Editing a minibinder against ATP synthase subunit delta

The starting design is a 63-residue minibinder with two helices joined by a loop, set against ATP synthase subunit delta from a Bacillota bacterium.

Target: MLIDTAAKRYASAFFRYVQKHGRVEEVYAALQRLGEELDADPRLLELLKHPGIRRAEKKAFVSERMGAYTVWVQRLLLYVIDQGRADLLPAIIQGFIDKYKDEKGIAEIELITAVDMDDSTRNKVVRFLEKKLRKQVIARTVVEPQIIGGLVIRHGSVVYDGSVRTMLQQVKRRLGGGIGL

Starting design: SMAGMSPEERRRFMIDQAAILAYIAVLGKDDSRDISDMSPEGKRLYARFVELFKIYLDELANQ

Backbone model:
């Protein structure tokens, strides 16, 4: 609980600081990249967390190795190292990303279909979701023939399953499984 | 893009688009994730897109 609260406070404070300087878009893109790199290579975070490495050595590493990131991201890294809280870095990054999306009123939605959607259908689905969620929707489409037809909508952990596959399973279950073609 | 599709692929594509839109119509009236809990209106709309797929599946079986 306290760890999540501290990470949320760091993220909110950093977001407001970056926002005051007009750099939110630049920092958002950089933190998405950093988050992806930390996920792809756990050794980076382990190095920053390592109790056997002095803070001065961690800061030197950040100054040399992370020079490709904006000065804003480097400042965040150096600050959390100074606080001895590099362990919170993934949560701080996610908190910033969540704050940005909330500020922009953006929902990321995954749309799963058995075949491609034409542009007209996709636009109607997106407009519907924008009204339902009262947010701007960024839709990502995935083709999965195994659902047979229909649409599955994923928004975070929430799934709305309108697939033909699921519907046929429901019919089969009620009829006791003795379905011919 | 429908260019280069066979007539059968084009029909499947159109049926899929209609089924997608039918499901969106159901969600606009009934926020249930389980079809057994849908309102009578929601079940009627959902049954319409199922019927479209049954017609398509029957056509494939008759080829």
């Amino acid at each position: 609980m306290l760890i999540d609260t501290a990470a949320k406070r760091y993220a909110s404070a950093f977001f407001r600081y970056v926002q005051k300087h007009g750099r939110v878009e630049e920092v958002y893109a950089a933190l998405q990249r950093l988050g992806e790199e930390l996920d792809a290579d756990p050794r980076l975070l382990e190095l920053l967390k390592h109790p056997g490495i002095r803070r001065a050595e961690k800061k030197a590493f950040v100054s040399e190795r992370m020079g490709a990131y904006t000065v804003w991201v480097q400042r965040l890294l150096l600050y959390v190292i100074d606080q001895g809280r590099a362990d919170l870095l993934p949560a701080i990054i996610q908190g910033f990303i969540d704050k940005y999306k909330d500020e922009k009123g953006i929902a990321e939605i995954e749309l799963i279909t058995a075949v491609d959607m034409d542009d007209s259908t996709r636009n109607k689905v997106v407009r519907f979701l924008e009204k339902k969620l009262r947010k701007q929707v960024i839709a990502r489409t995935v083709v999965e023939p195994q659902i047979i037809g229909g649409l599955v909508i994923r928004h975070g952990s929430v799934v709305y399953d309108g697939s033909v596959r699921t519907m046929l399973q429901q019919v089969k279950r009620r009829l006791g499984g003795g379905i011919g073609l | 893009s429908m260019a280069g599709m066979s007539p059968e692929e084009r029909r499947r594509f159109m049926i899929d688009q209609a089924a997608i839109l039918a499901y969106i119509a159901v969600l606009g009236k009934d926020d249930s994730r389980d079809i057994s809990d849908m309102s009578p209106e929601g079940k009627r709309l959902y049954a319409r897109f199922v019927e479209l797929f049954k017609i398509y599946l029957d056509e494939l079986a008759n080829q």

Residues numbered above 100 belong to the target, the others to the binder. The first helix lays I20, L21, Y23, I24 and L27 across a largely nonpolar target surface that includes M117, V125, F128, L151 and Y160. On the second, Y46 and V50 meet target M167, while F53 meets G149 and V164.

All structures and binding outcomes here are computed predictions, not measurements. Each candidate is compared with the reference, the best design up to that point.

1. Q: What happens with I20R and Y46I? A: The candidate is predicted to bind far worse. The reference's I20 nestles among target M117, G150 and L151, and Y46 touches M167. The candidate cannot be placed reliably. A long, charged arginine may suit that nonpolar pocket poorly, though Y46I could also contribute.

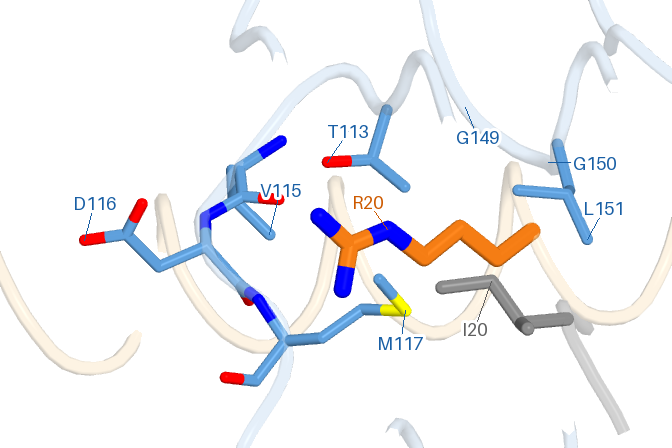
I20R overlaid on the reference pose near target M117, G150 and L151, with the old side chain gray, the new one orange and target residues blue. Here and below, any dashes link polar atoms that lie close in one sampled model; the text counts only contacts that most of the models share.

2. Q: How do I24L and L27W fare? A: They score far below the reference. Both original first-helix residues lean on target F128, with I24 also reaching V125 and L151. No dependable binding position emerges. Both replacements are hydrophobic, so shape or bulk is the likelier problem.

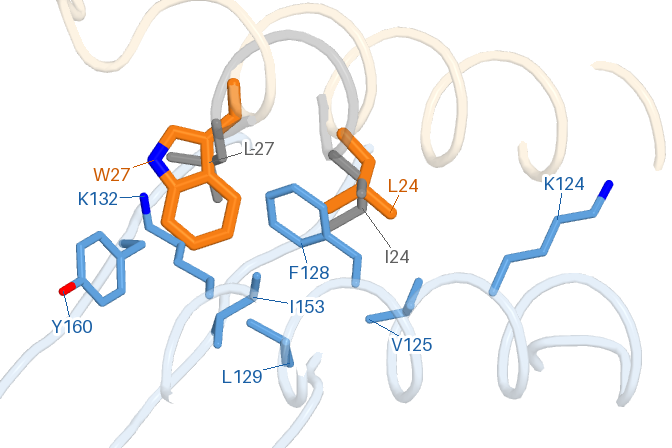
I24L and L27W near target V125, F128 and Y160.

3. Q: What about Q17W with Y46N? A: The predicted loss is large. In the reference, Q17 hydrogen-bonds to target T121 and the backbone of D116 and D118, while Y46 meets M167. The candidate's placement is uncertain. Tryptophan may crowd that polar edge, or asparagine may cover the methionine poorly.

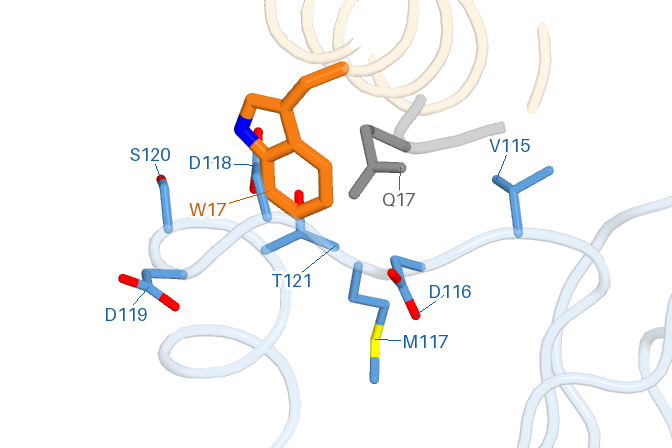
Q17W overlaid on the reference pose near target D116, D118 and T121.

4. Q: What follows from F53Y and E59L? A: The candidate is predicted to bind far better and becomes the reference. On the second helix, Y53 trades phenylalanine's contacts for target G162 and M167, hydrogen-bonding to the G162 backbone. L59 rests against target R174, where glutamate had no lasting partner. The binder repositions: F49 gains target L181, L52 gains M167 and the D34 backbone bonds to K124, while Q17 loses its backbone bonds. The added hydroxyl and nonpolar contact may both help.

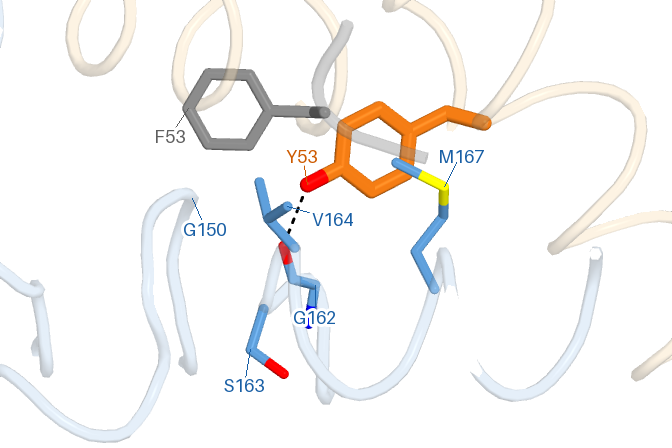
F53Y near target G162, V164 and M167, with the old binder overlaid on the new pose.

5. Q: Where do R48Q and Y53K leave the design? A: It comes out far behind in the prediction. The reference's R48 bonds to the target G180 backbone, and Y53 to that of G162. No trustworthy complex is found, perhaps because lysine cannot replace a ring lying against target M167.

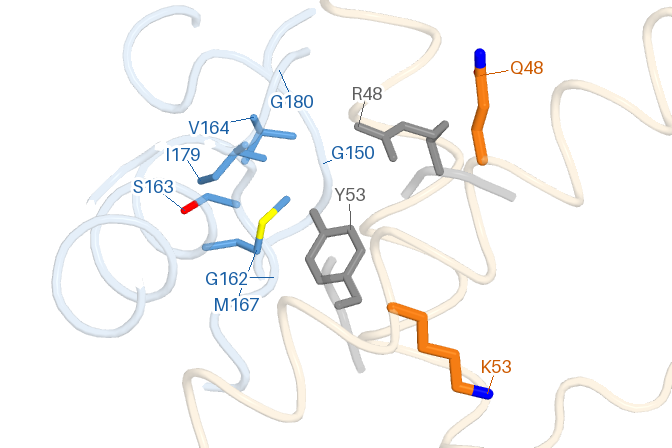
Y53K and R48Q overlaid on the reference pose near target G162, M167 and G180.

6. Q: How does A19L with Y56N compare? A: It scores below the reference. L19 adds contact with target G149, G150 and V164, where alanine hardly reached. N56 keeps target M167 but loses tyrosine's contacts with T166 and Q170 and its bond to the D161 backbone. Those losses probably outweigh what leucine adds.

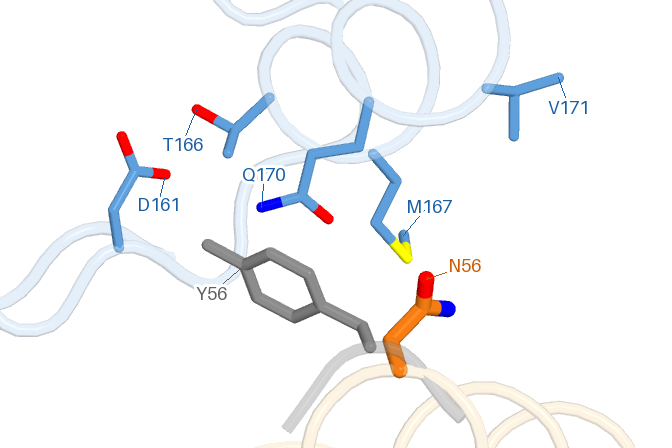
Y56N near target D161, T166, M167 and Q170.

7. Q: What do Y23S and F49I do? A: They bring a large predicted loss. The reference's Y23 covers target G162, and F49 touches V164, M167 and L181. The candidate has no reliable placement; removing both rings may leave too little surface to seat the helices.

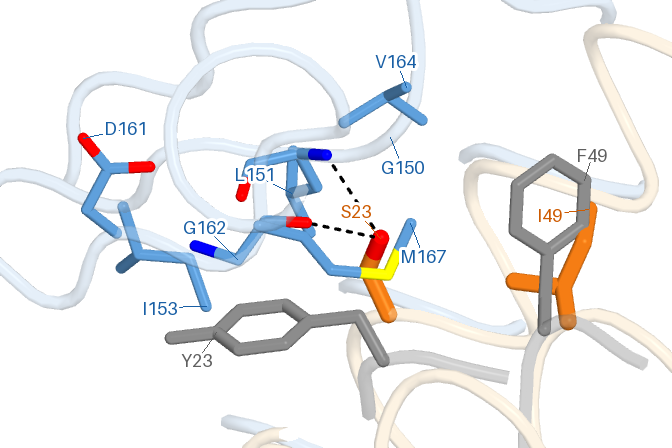
Y23S and F49I near target G162, V164 and M167.

8. Q: And F49I paired with R48K? A: This candidate is predicted to bind worse. K48 loses arginine's bond to the target G180 backbone, and I49 loses phenylalanine's nonpolar contacts, although Q17 regains its backbone bonds. Both replacements preserve the general chemistry, so reach and shape seem to matter here.

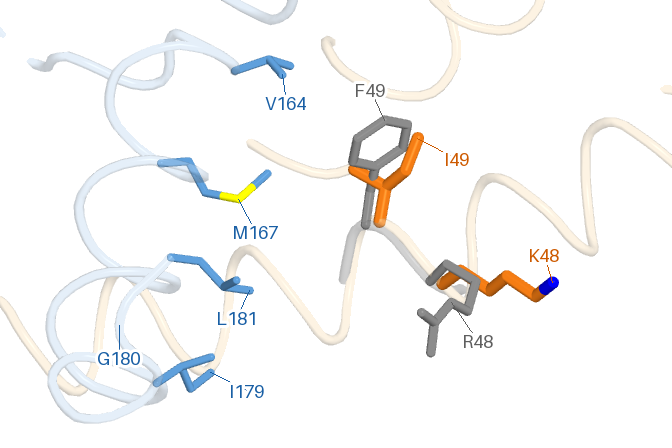
F49I and R48K near target V164, M167, G180 and L181.

9. Q: What comes of Y23E and I24F? A: The candidate scores far below the reference. E23 bonds to target Y160 and the L151 backbone, and F24 adds L151 to isoleucine's V125 and F128 contacts. However, the binder moves, and F13, I20 and L21 lose contact with target D118, M117 and T121, respectively. The local gains may come at the cost of the whole helix's fit.

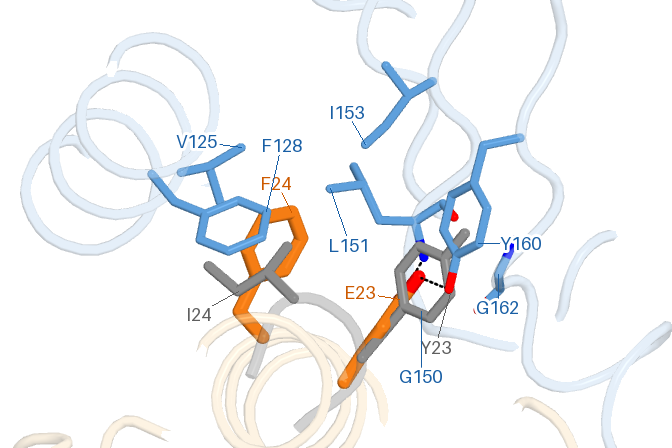
Y23E and I24F near target V125, F128, L151 and Y160.

10. Q: How do D16H and Y56R perform? A: They come out far behind in the prediction. H16 touches target V115 as aspartate did. R56 keeps the bond to the target D161 backbone and adds one to Q170, but loses T166. These modest differences do not explain so large a drop.

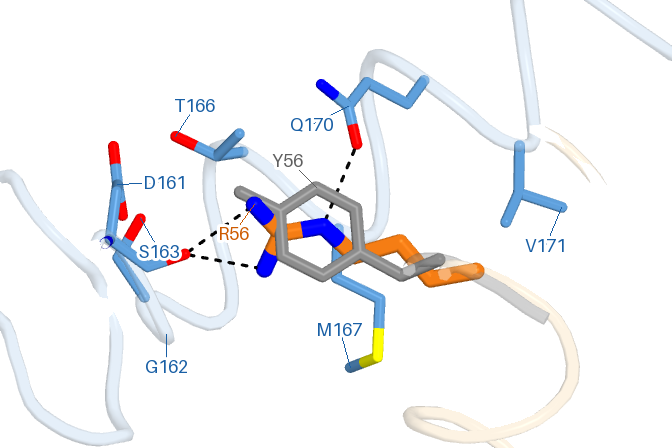
Y56R near target D161, T166, M167 and Q170.

11. Q: What is the effect of Q17R and I20T? A: The candidate scores above the reference and replaces it. R17 gives up glutamine's bond to target T121 and only grazes that area. T20 loses target M117 and T121 but keeps G150 and L151, adding a hydrogen bond to the G150 backbone. That bond plausibly helps, though neither edit is tested alone.

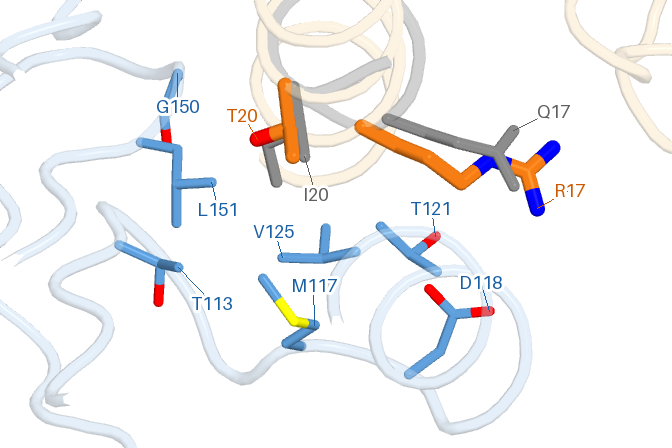
I20T and Q17R near target D118, T121, G150 and L151.

12. Q: What happens with D16V and T20S? A: The design is predicted to bind far worse. In the reference, D16 and T20 both bond to the target G150 backbone. The candidate's position is unresolved. Serine lacks threonine's methyl group, which may be needed beside target L151, and branched valine may fit poorly near V115.

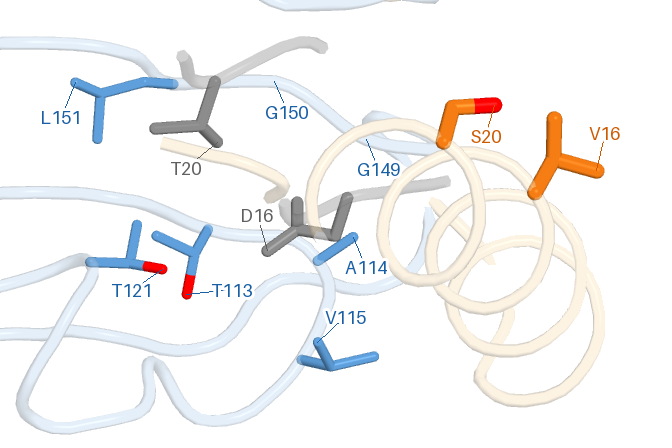
T20S and D16V overlaid on the reference pose near target V115, G150 and L151.

13. Q: How do D16S and R33I fare? A: They give a predicted gain, and the candidate becomes the reference. S16 only brushes target A114, V115, G149 and G150, without aspartate's backbone bond. In the loop, R33 scarcely reached target F128, and I33 has no persistent partner. The contacts offer no clear reason for the improvement.

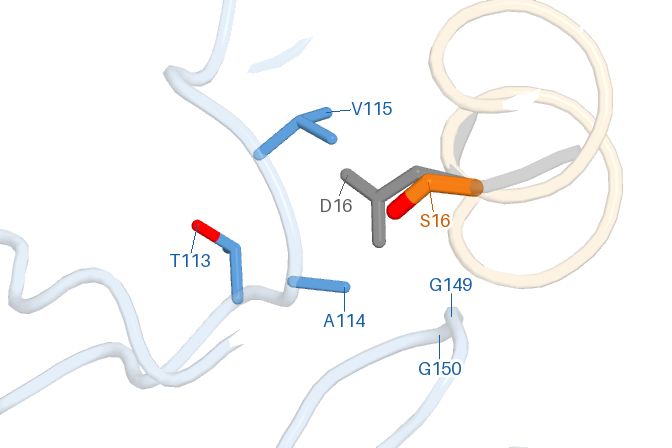
D16S near target A114, V115, G149 and G150.

14. Q: What about Y23K with I24F? A: The candidate scores far below the reference, where Y23 covers target G162 and I24 meets V125 and F128. No convincing placement emerges. As in candidate 9, a charge replaces one ring while another ring arrives next door, so the two effects cannot be separated.

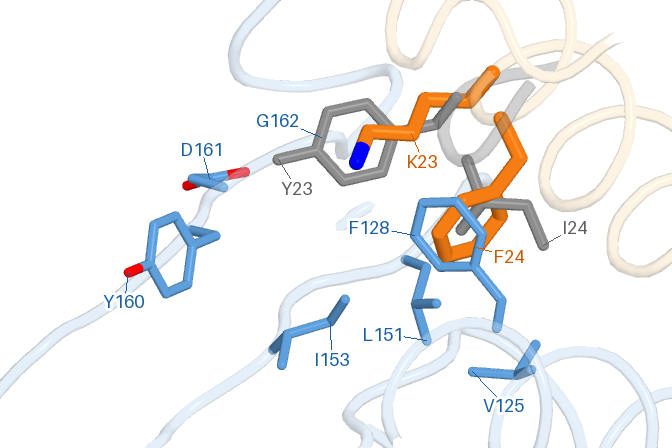
I24F and Y23K near target V125, F128 and G162.

15. Q: Where do L52Q and Y56R lead? A: The result is a predicted loss. Q52 keeps leucine's contact with target M167 and bonds to R174. R56 retains the D161 backbone bond but leaves T166 and M167, while I55 and L59 lose target V171 and R174. New polar links, including a salt bridge from R17 to target D118, apparently fail to offset the lost packing.

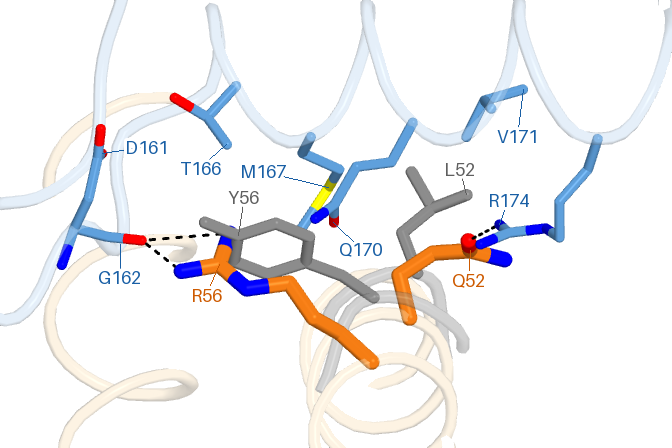
Y56R and L52Q near target D161, M167, Q170 and R174.

16. Q: How do I55Y and Y56F compare? A: They come out behind in the prediction. Y55 touches target V171 as isoleucine did. F56 keeps target T166, M167 and Q170 but, lacking a hydroxyl, loses the D161 backbone bond. That is a plausible cause, although the extra bulk at 55 may also count.

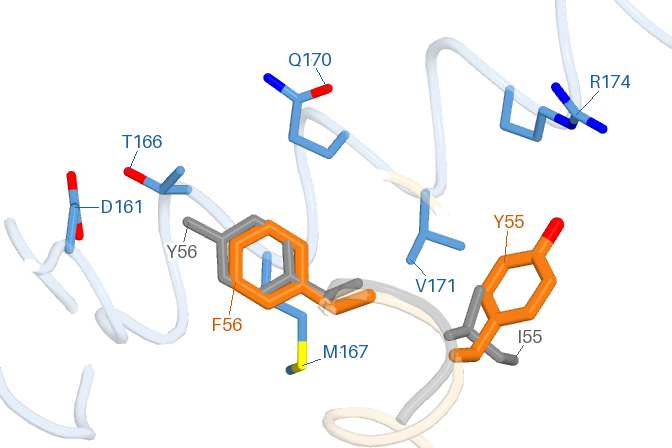
Y56F and I55Y near target D161, M167, Q170 and V171.

The best design is candidate 13, carrying D16S, Q17R, I20T, R33I, F53Y and E59L. It is predicted to bind far better than the start, with a confidently modelled interface.

Final design: SMAGMSPEERRRFMISRAATLAYIAVLGKDDSIDISDMSPEGKRLYARFVELYKIYLDLLANQ

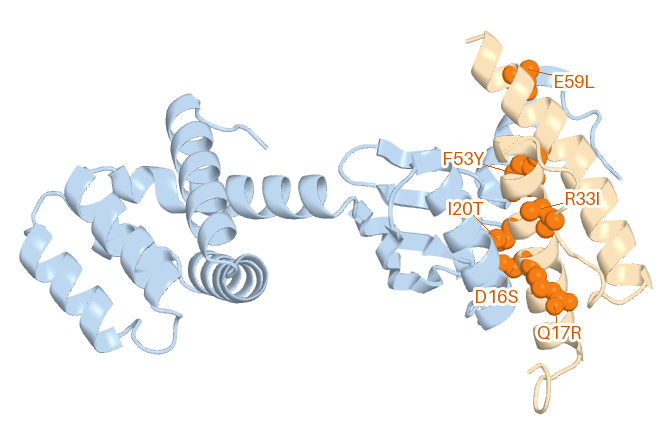
The final complex, with the target pale blue, the binder pale orange and side chains that differ from the start as orange spheres.

Because edits come in pairs, preferences at single positions remain inferences. On the first helix, the predictions favor threonine at 20, bonding to the target G150 backbone while touching L151. They also favor keeping Y23 over target G162, and aliphatic L21, I24 and L27 along the target helix from T121 to F128. On the second, they favor nonpolar F49 and L52 around target M167, I55 against V171 and L59 against R174. Tyrosines suit 53 and 56, where they combine packing against target M167 with hydrogen bonds to the G162 and D161 backbone.

The predictions argue against charged replacements at 20, 23, 53 and 56, larger rings at 24 and 27, and giving up the ring at 49. Extra hydrogen bonds appear to be a poor trade when they cost the helices their close fit.